# Mutating a minibinder against a Planctomycetota phosphoesterase

The starting design was a 77-residue helical minibinder docked against a phosphoesterase from Planctomycetota. Every structure and binding outcome here was computed, and none was measured.

Target sequence: MRIGIFADTHDHLDNLRLAVERFNREQVELVLFAGDLVSTFAVPPLRKLQMPIIACFGDNEGNKVGLLAGFGLLKGKLAEAPVFWTTDDGTRFVITHMKRQLRGLTEEYDVAIFGHTHKPRIERDEAGRLLINPGETSGWTFGRPTIVLFDTTTRHAEVVDLLVPTATQPAP

Starting binder sequence: QLSKSFYEYFEDVAEKKLKKLEEKYKNIPDEDEEEIQEEVEEFYKELKKHPSMDEEEFIEVLEILFIQLIEILEKNQ

Structure prediction before any mutation:
Amino acid sequence: MRIGIFADTHDHLDNLRLAVERFNREQVELVLFAGDLVSTFAVPPLRKLQMPIIACFGDNEGNKVGLLAGFGLLKGKLAEAPVFWTTDDGTRFVITHMKRQLRGLTEEYDVAIFGHTHKPRIERDEAGRLLINPGETSGWTFGRPTIVLFDTTTRHAEVVDLLVPTATQPAP
Amino acid sequence: QLSKSFYEYFEDVAEKKLKKLEEKYKNIPDEDEEEIQEEVEEFYKELKKHPSMDEEEFIEVLEILFIQLIEILEKNQ
Repeated sequence: MRIGIFADTHDHLDNLRLAVERFNREQVELVLFAGDLVSTFAVPPLRKLQMPIIACFGDNEGNKVGLLAGFGLLKGKLAEAPVFWTTDDGTRFVITHMKRQLRGLTEEYDVAIFGHTHKPRIERDEAGRLLINPGETSGWTFGRPTIVLFDTTTRHAEVVDLLVPTATQPAP
Repeated sequence: QLSKSFYEYFEDVAEKKLKKLEEKYKNIPDEDEEEIQEEVEEFYKELKKHPSMDEEEFIEVLEILFIQLIEILEKNQ
């Protein structure tokens, strides 16, 4: 199952549109979002997704009520961290915003998604669980807007730079 | 980009929807009315930050705003 993963859009709507376009082009089957959408103005770009989205709040949402209403319209899931989700192939995800929110969890998971640091990082813990930070889709902090493409079958995760043209789609 | 005529359309649509809301929810408490005014003001402030928003996106965020306003009015019933 192909999964799109991103976080920390911080109302950079142009880069959010690039992320949505990339997930649609890659034909991912599900999108996971690890917090910091910020405003309801992120919702219209998200409605362009051709697949479901499951998201958690971060620490910078200024309008949680409006964002929940907006996710109701796009038929997405948005909740306080931690958010647990098992894909049809049995891959168990936990979505948080801060890595420390994984401490003390009793629920089992194969893959943990988090953001907050704005730095993309793919690691394995001692139990073999995959820890994914997709970096910042905004690019505000480090000038590098990123997403992650993940394959549940191979357990391969790839950091994708949104501003770098791909070999499979020639630039105009 | 948003044009001057588009902003006029937005103002007309928003005014019409606010009037319908006022007709449905009579005797709004002062604290709820103040909260609604703050949300509307914040919405206009955020809208100005996104001049590339098209009409479809505008209608969608406006719809979200009014769902949010209705929730404010109904949470204190």

The binder met a largely helical surface with its second and third helices and the loop between them. Binder F43, E46, L47, H50, M53 and V61 gathered around target F41. Helix 3 continued past target P44 toward G66, A69, G70 and L73, while its E56 and E57 formed salt bridges with target K48 and R17, respectively. All mutations below were in the binder.

## Round 1: E46R, L47M, E71M

E46 and L47 lay against target F41, with E46 near the like-charged target D11, and E71 only grazed target V65. By the model's reckoning, the variant was a weaker binder than the start. It could not be placed reliably, so the cause was unclear and the starting design stayed.

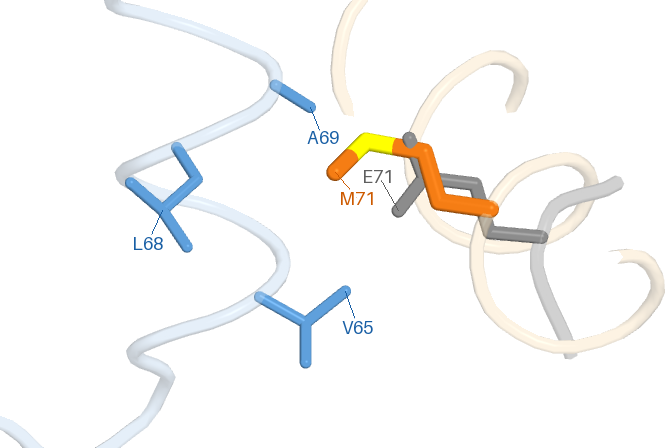
E71M beside target V65, L68 and A69, with the old side chain in gray, the new one in orange and target residues in blue. Throughout, dashed lines are the polar contacts of just the one model drawn; the discussion ignores those that don't recur across predictions.

## Round 2: E60A, Q68S, E71D

E60 touched target P44 and R47, Q68 hydrogen-bonded to target N63, and E71 skimmed target V65. The model estimated that the mutations diminished binding, and they were dropped. No dependable structure emerged, but all three side chains were shorter and may have fallen short of their partners.

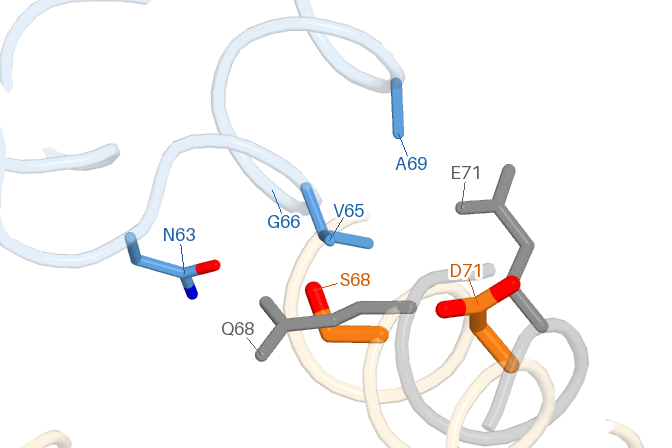
Q68S and E71D with target N63, V65, G66 and A69.

## Round 3: K24Y, F43H, E63D

K24 had no lasting partner on the target, F43 rested on target F41, and E63 touched target L73. This form was predicted to grip far less tightly and was discarded. Its position was uncertain, though a polar histidine may have been a poor substitute for phenylalanine beside the target's ring.

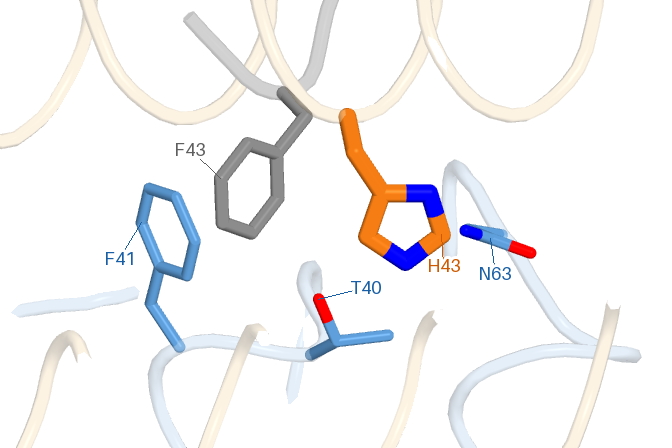
F43H with target T40, F41 and N63.

## Round 4: D12K, Y25F, E71M

D12 and Y25 did not engage the target, and E71 just reached target V65. Modelled in complex, the variant appeared to bind more strongly and became the best design so far.

M71 lay across target V65 and A69, while K12 and F25 stayed uninvolved. Binder I64 traded target G66 for L73, E63 left L73, and the E56 salt bridge disappeared. Methionine probably suited this nonpolar patch better than glutamate, although it was not tested alone and had also been part of round 1.

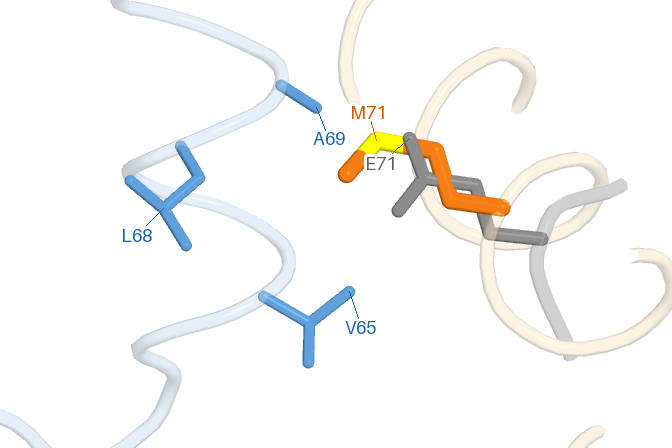
E71M with target V65, L68 and A69.

## Round 5: L47E, H50Y, Q68H

L47 touched target F41, H50 touched target D11, L13 and F41, and Q68 held its hydrogen bond to target N63. The model rated the variant far weaker than the best design so far, and it was set aside. No credible complex resulted. Burying a charge beside target F41 was one plausible cost, and disturbing the hydrogen bond another.

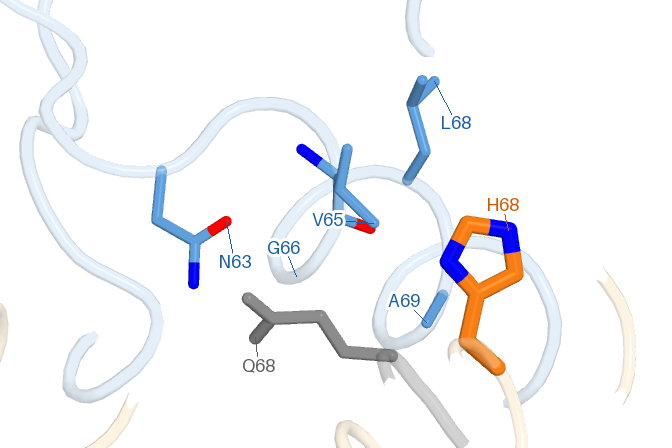
Q68H with target N63, V65, G66, L68 and A69.

## Round 6: E57F, V61I, M71S

E57 paired with target R17, V61 sat on target F41 and P44, and M71 covered target V65 and A69. The mutations lowered estimated binding and were not kept.

F57 reached target L13, F41 and P44 but gave up the salt bridge, and binder M53 lost its contact with F41. I61 kept the same partners, while S71 had none. The added aromatic surface apparently did not repay these losses.

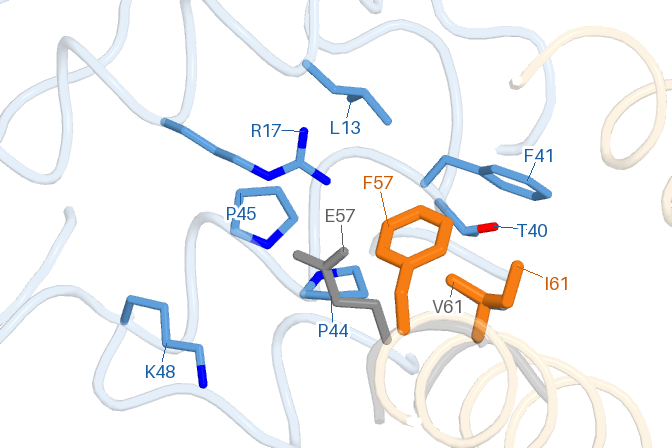
E57F and V61I with target L13, R17, F41 and P44 among their neighbors.

## Round 7: L47K, E57D, E60P

L47 bordered target F41, while E57 and E60 formed salt bridges with target R17 and R47, respectively. The predicted grip was far looser, and the variant was dropped without yielding a trustworthy structure. Each mutation carried a risk: lysine put charge in a nonpolar cluster, aspartate shortened the reach to the arginine, and proline tends to break helices.

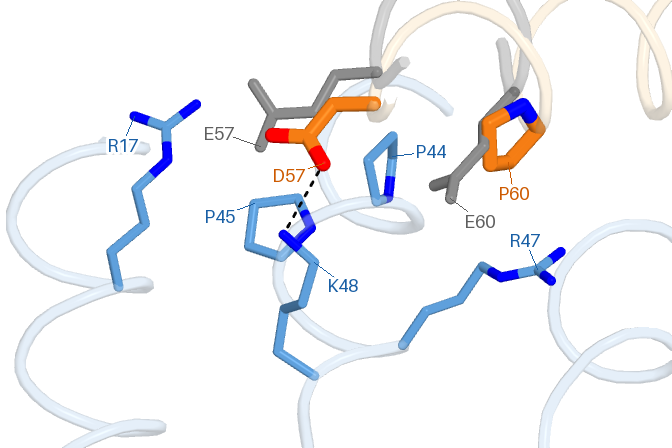
E57D and E60P with target R17, P44, P45, R47 and K48.

## Round 8: L47M

L47, in helix 2, leaned on target F41. The modelled variant appeared to be a stronger binder and became the best design so far.

M47 kept that contact, and binder F58 now reached the same ring. The flexible, unbranched methionine probably let the cluster settle more closely around it. With no other mutation present, the gain belonged to L47M.

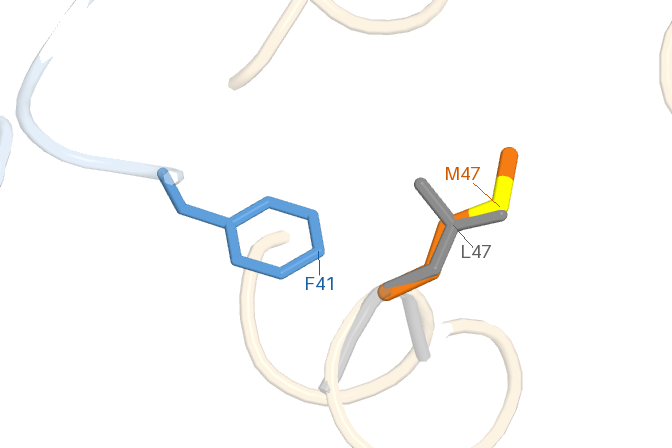
L47M with target F41.

## Round 9: K20E, P29S, H50F

K20 and P29 did not engage the target, whereas H50 touched target D11, L13 and F41. By the model's reckoning, the variant bound more strongly, and all three mutations were carried forward.

F50 kept the same partners, and binder E46 no longer sat close to target D11. E20 and S29 made no lasting contacts. A nonpolar ring plausibly suited target L13 and F41 better than histidine, but its share of the gain was not isolated.

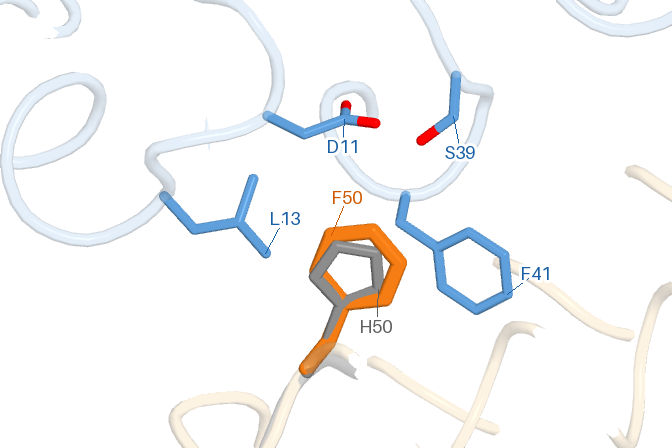
H50F with target D11, L13, S39 and F41.

## Round 10: Y7E, E46R, K75M

Of the original residues, only E46 touched the target, at F41. The model estimated that the mutations sharply diminished binding, and they were discarded.

R46 still touched that ring, but binder F58 lost it and M53 lost target P44. E7 and M75 found no partners. Replacing Y7 may have disturbed the binder's own fold, though the contacts could not establish this.

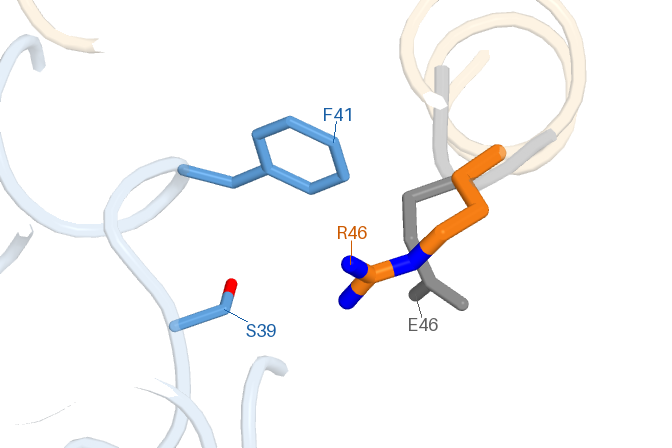
E46R with target S39 and F41.

## Round 11: E46R

E46, which rested against target F41, was now changed alone. This form was predicted to grip less tightly and was not kept.

R46 formed a salt bridge with target D11 and touched target S39 and F41, so the contacts did not explain the decline. An exposed ion pair may not repay the cost of immobilizing a long side chain. The larger drop in round 10 suggested that Y7E or K75M had added harm.

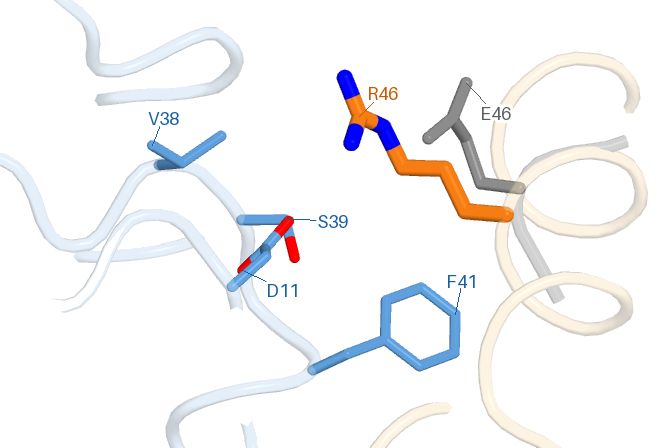
E46R with target D11, V38, S39 and F41.

## Round 12: K45R, E63D, F66M

K45, E63 and F66 had no consistent target contacts at this stage. Modelled in complex, the variant seemed weaker and was dropped. The new residues made no contacts either, leaving the result unexplained. Aspartate's low helix propensity or the loss of the F66 ring might have loosened the fold.

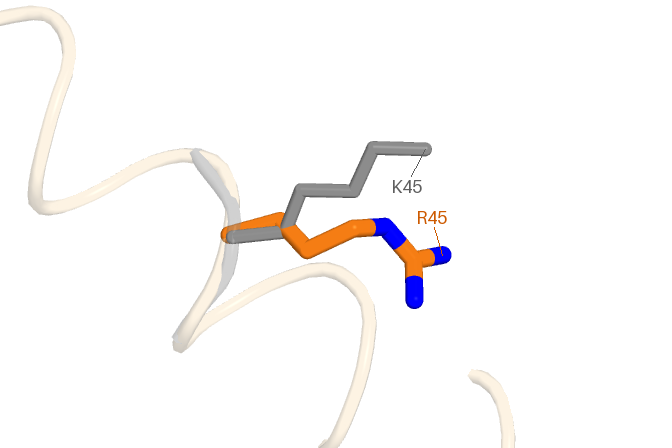
K45R, with no target residue near enough to show.

## Round 13: E33I

E33 lay in helix 2, clear of the target. The model judged the variant a weaker binder, and it was set aside. I33 also stayed clear, while binder I72 replaced M71 against target V65. The effect was presumably indirect, perhaps a small shift in how the binder sat.

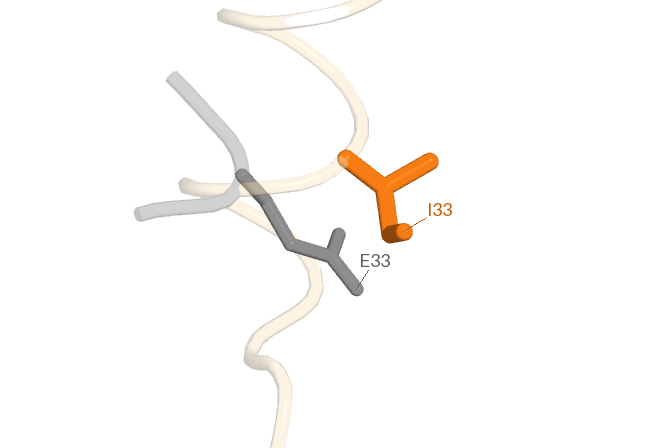
E33I, with the old binder overlaid on the new pose and no target residue near enough to show.

## Round 14: M53Y

M53, in the loop before helix 3, touched target L13, F41 and P44. The mutation greatly reduced estimated binding and was discarded. The model could not settle on a complex, but a rigid, bulky ring probably did not fit where flexible methionine had.

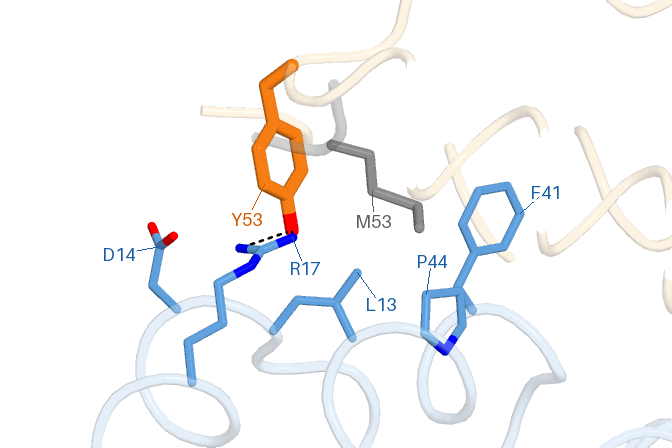
M53Y with target L13, D14, R17, F41 and P44.

## Round 15: M53W, F58A, V61I

M53, F58 and V61 all touched target F41, with M53 and V61 also meeting target P44. The predicted grip was far weaker, and the mutations were dropped.

W53 lost target P44, A58 lost the target altogether, and I61 lacked valine's contact with target T40. The salt bridge to target R47 passed from E60 to E63, and M71 left target V65. The result again fitted a crowded site at position 53, though removing the F58 ring could have mattered as much.

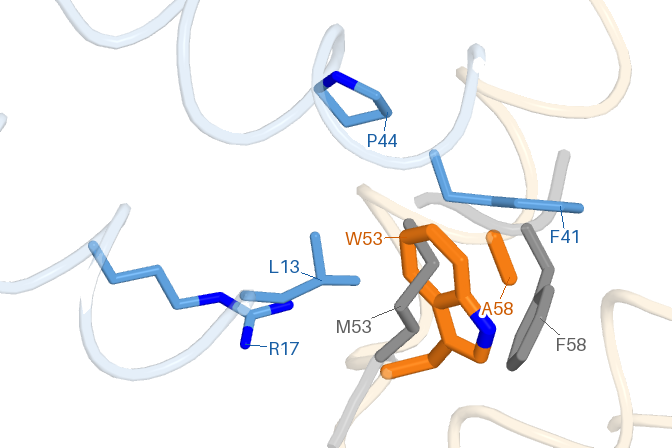
M53W and F58A with target L13, R17, F41 and P44.

## Round 16: F50Y, E60Q, I64T

F50 touched target D11, L13 and F41, E60 paired with target R47, and I64 spanned target T40, V43, A69, G70 and L73. The modelled variant appeared far weaker and was not kept.

Y50 added hydrogen bonds to target D11 and S39. Q60 still touched target R47, but E63 took over the salt bridge. T64 retained only target T40 and A69. The lost nonpolar coverage seemed the likeliest cost, although no mutation was tested separately.

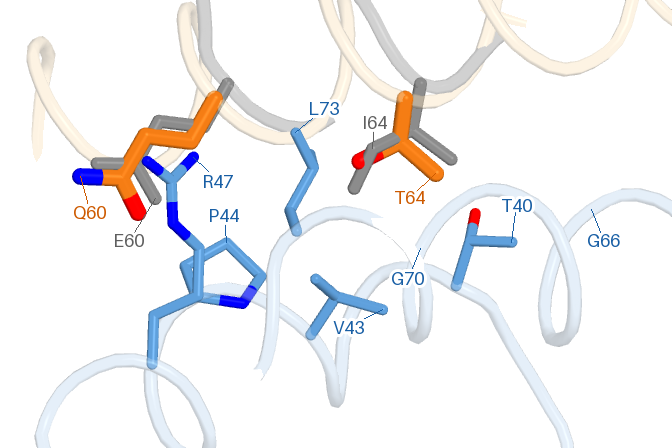
I64T and E60Q with target T40, V43, P44, R47, G66, G70 and L73.

## Round 17: S5A, E20K, K26G

S5, E20 and K26 did not engage the target. By the model's reckoning, the variant was about as good a binder as the best design so far, which was retained. The replacements made no lasting contacts. Since E20K undid K20E, that mutation had probably contributed little in round 9.

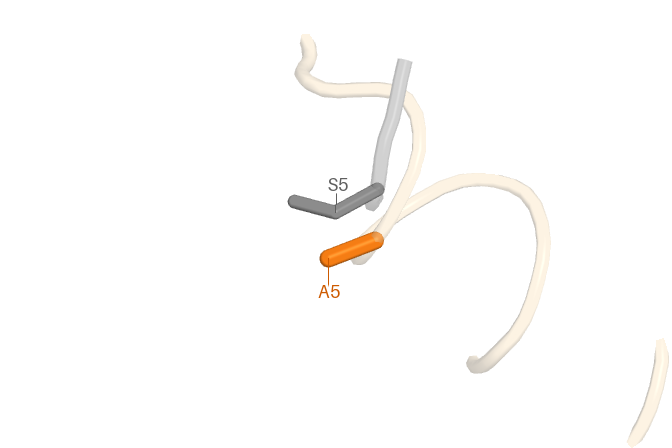
S5A, with no target residue near enough to show.

## The final design

The best design overall came from round 9 and carried D12K, K20E, Y25F, P29S, L47M, H50F and E71M. It was predicted to bind far more strongly than the start, with a confidently modelled interface.

Final binder sequence: QLSKSFYEYFEKVAEKKLKELEEKFKNISDEDEEEIQEEVEEFYKEMKKFPSMDEEEFIEVLEILFIQLIMILEKNQ

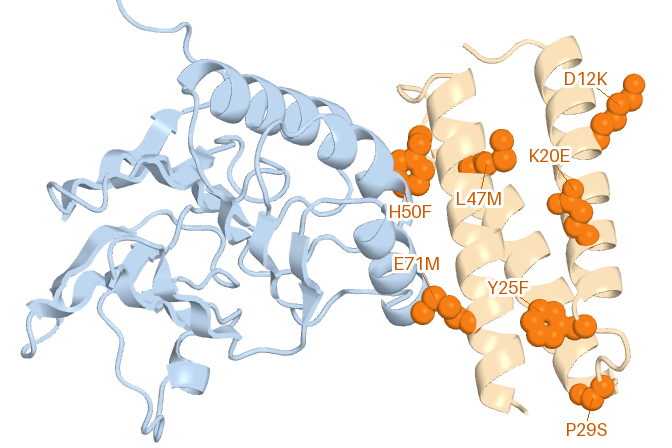
The final complex, with the target in pale blue, the binder in pale orange and side chains that differ from the start as orange spheres.

## What this target wants from a binder

The predictions favored a close, mostly nonpolar enclosure of target F41 by binder F43, M47, F50, M53, F58 and V61. The firmest evidence came from single mutations: methionine was preferred to leucine at 47 and strongly preferred to tyrosine at 53. Along helix 3, the favored design covered the patch around target A69 with hydrophobic I64, I67 and M71.

Polar contacts bordered this core. Binder E57 and E60 paired with target R17 and R47, S52 hydrogen-bonded to target R17, and Q68 to target N63. Variants that changed 57, 60 or 68 all fared worse in the model, though always with other mutations present.

The predictions argued against large rings at 53 and arginine at 46. Less directly, they disfavored charge at 47, small polar residues at 64 or 71, and proline within helix 3. A new salt bridge or hydrogen bond did not guarantee better predicted binding, and positions outside the interface were not always free to change.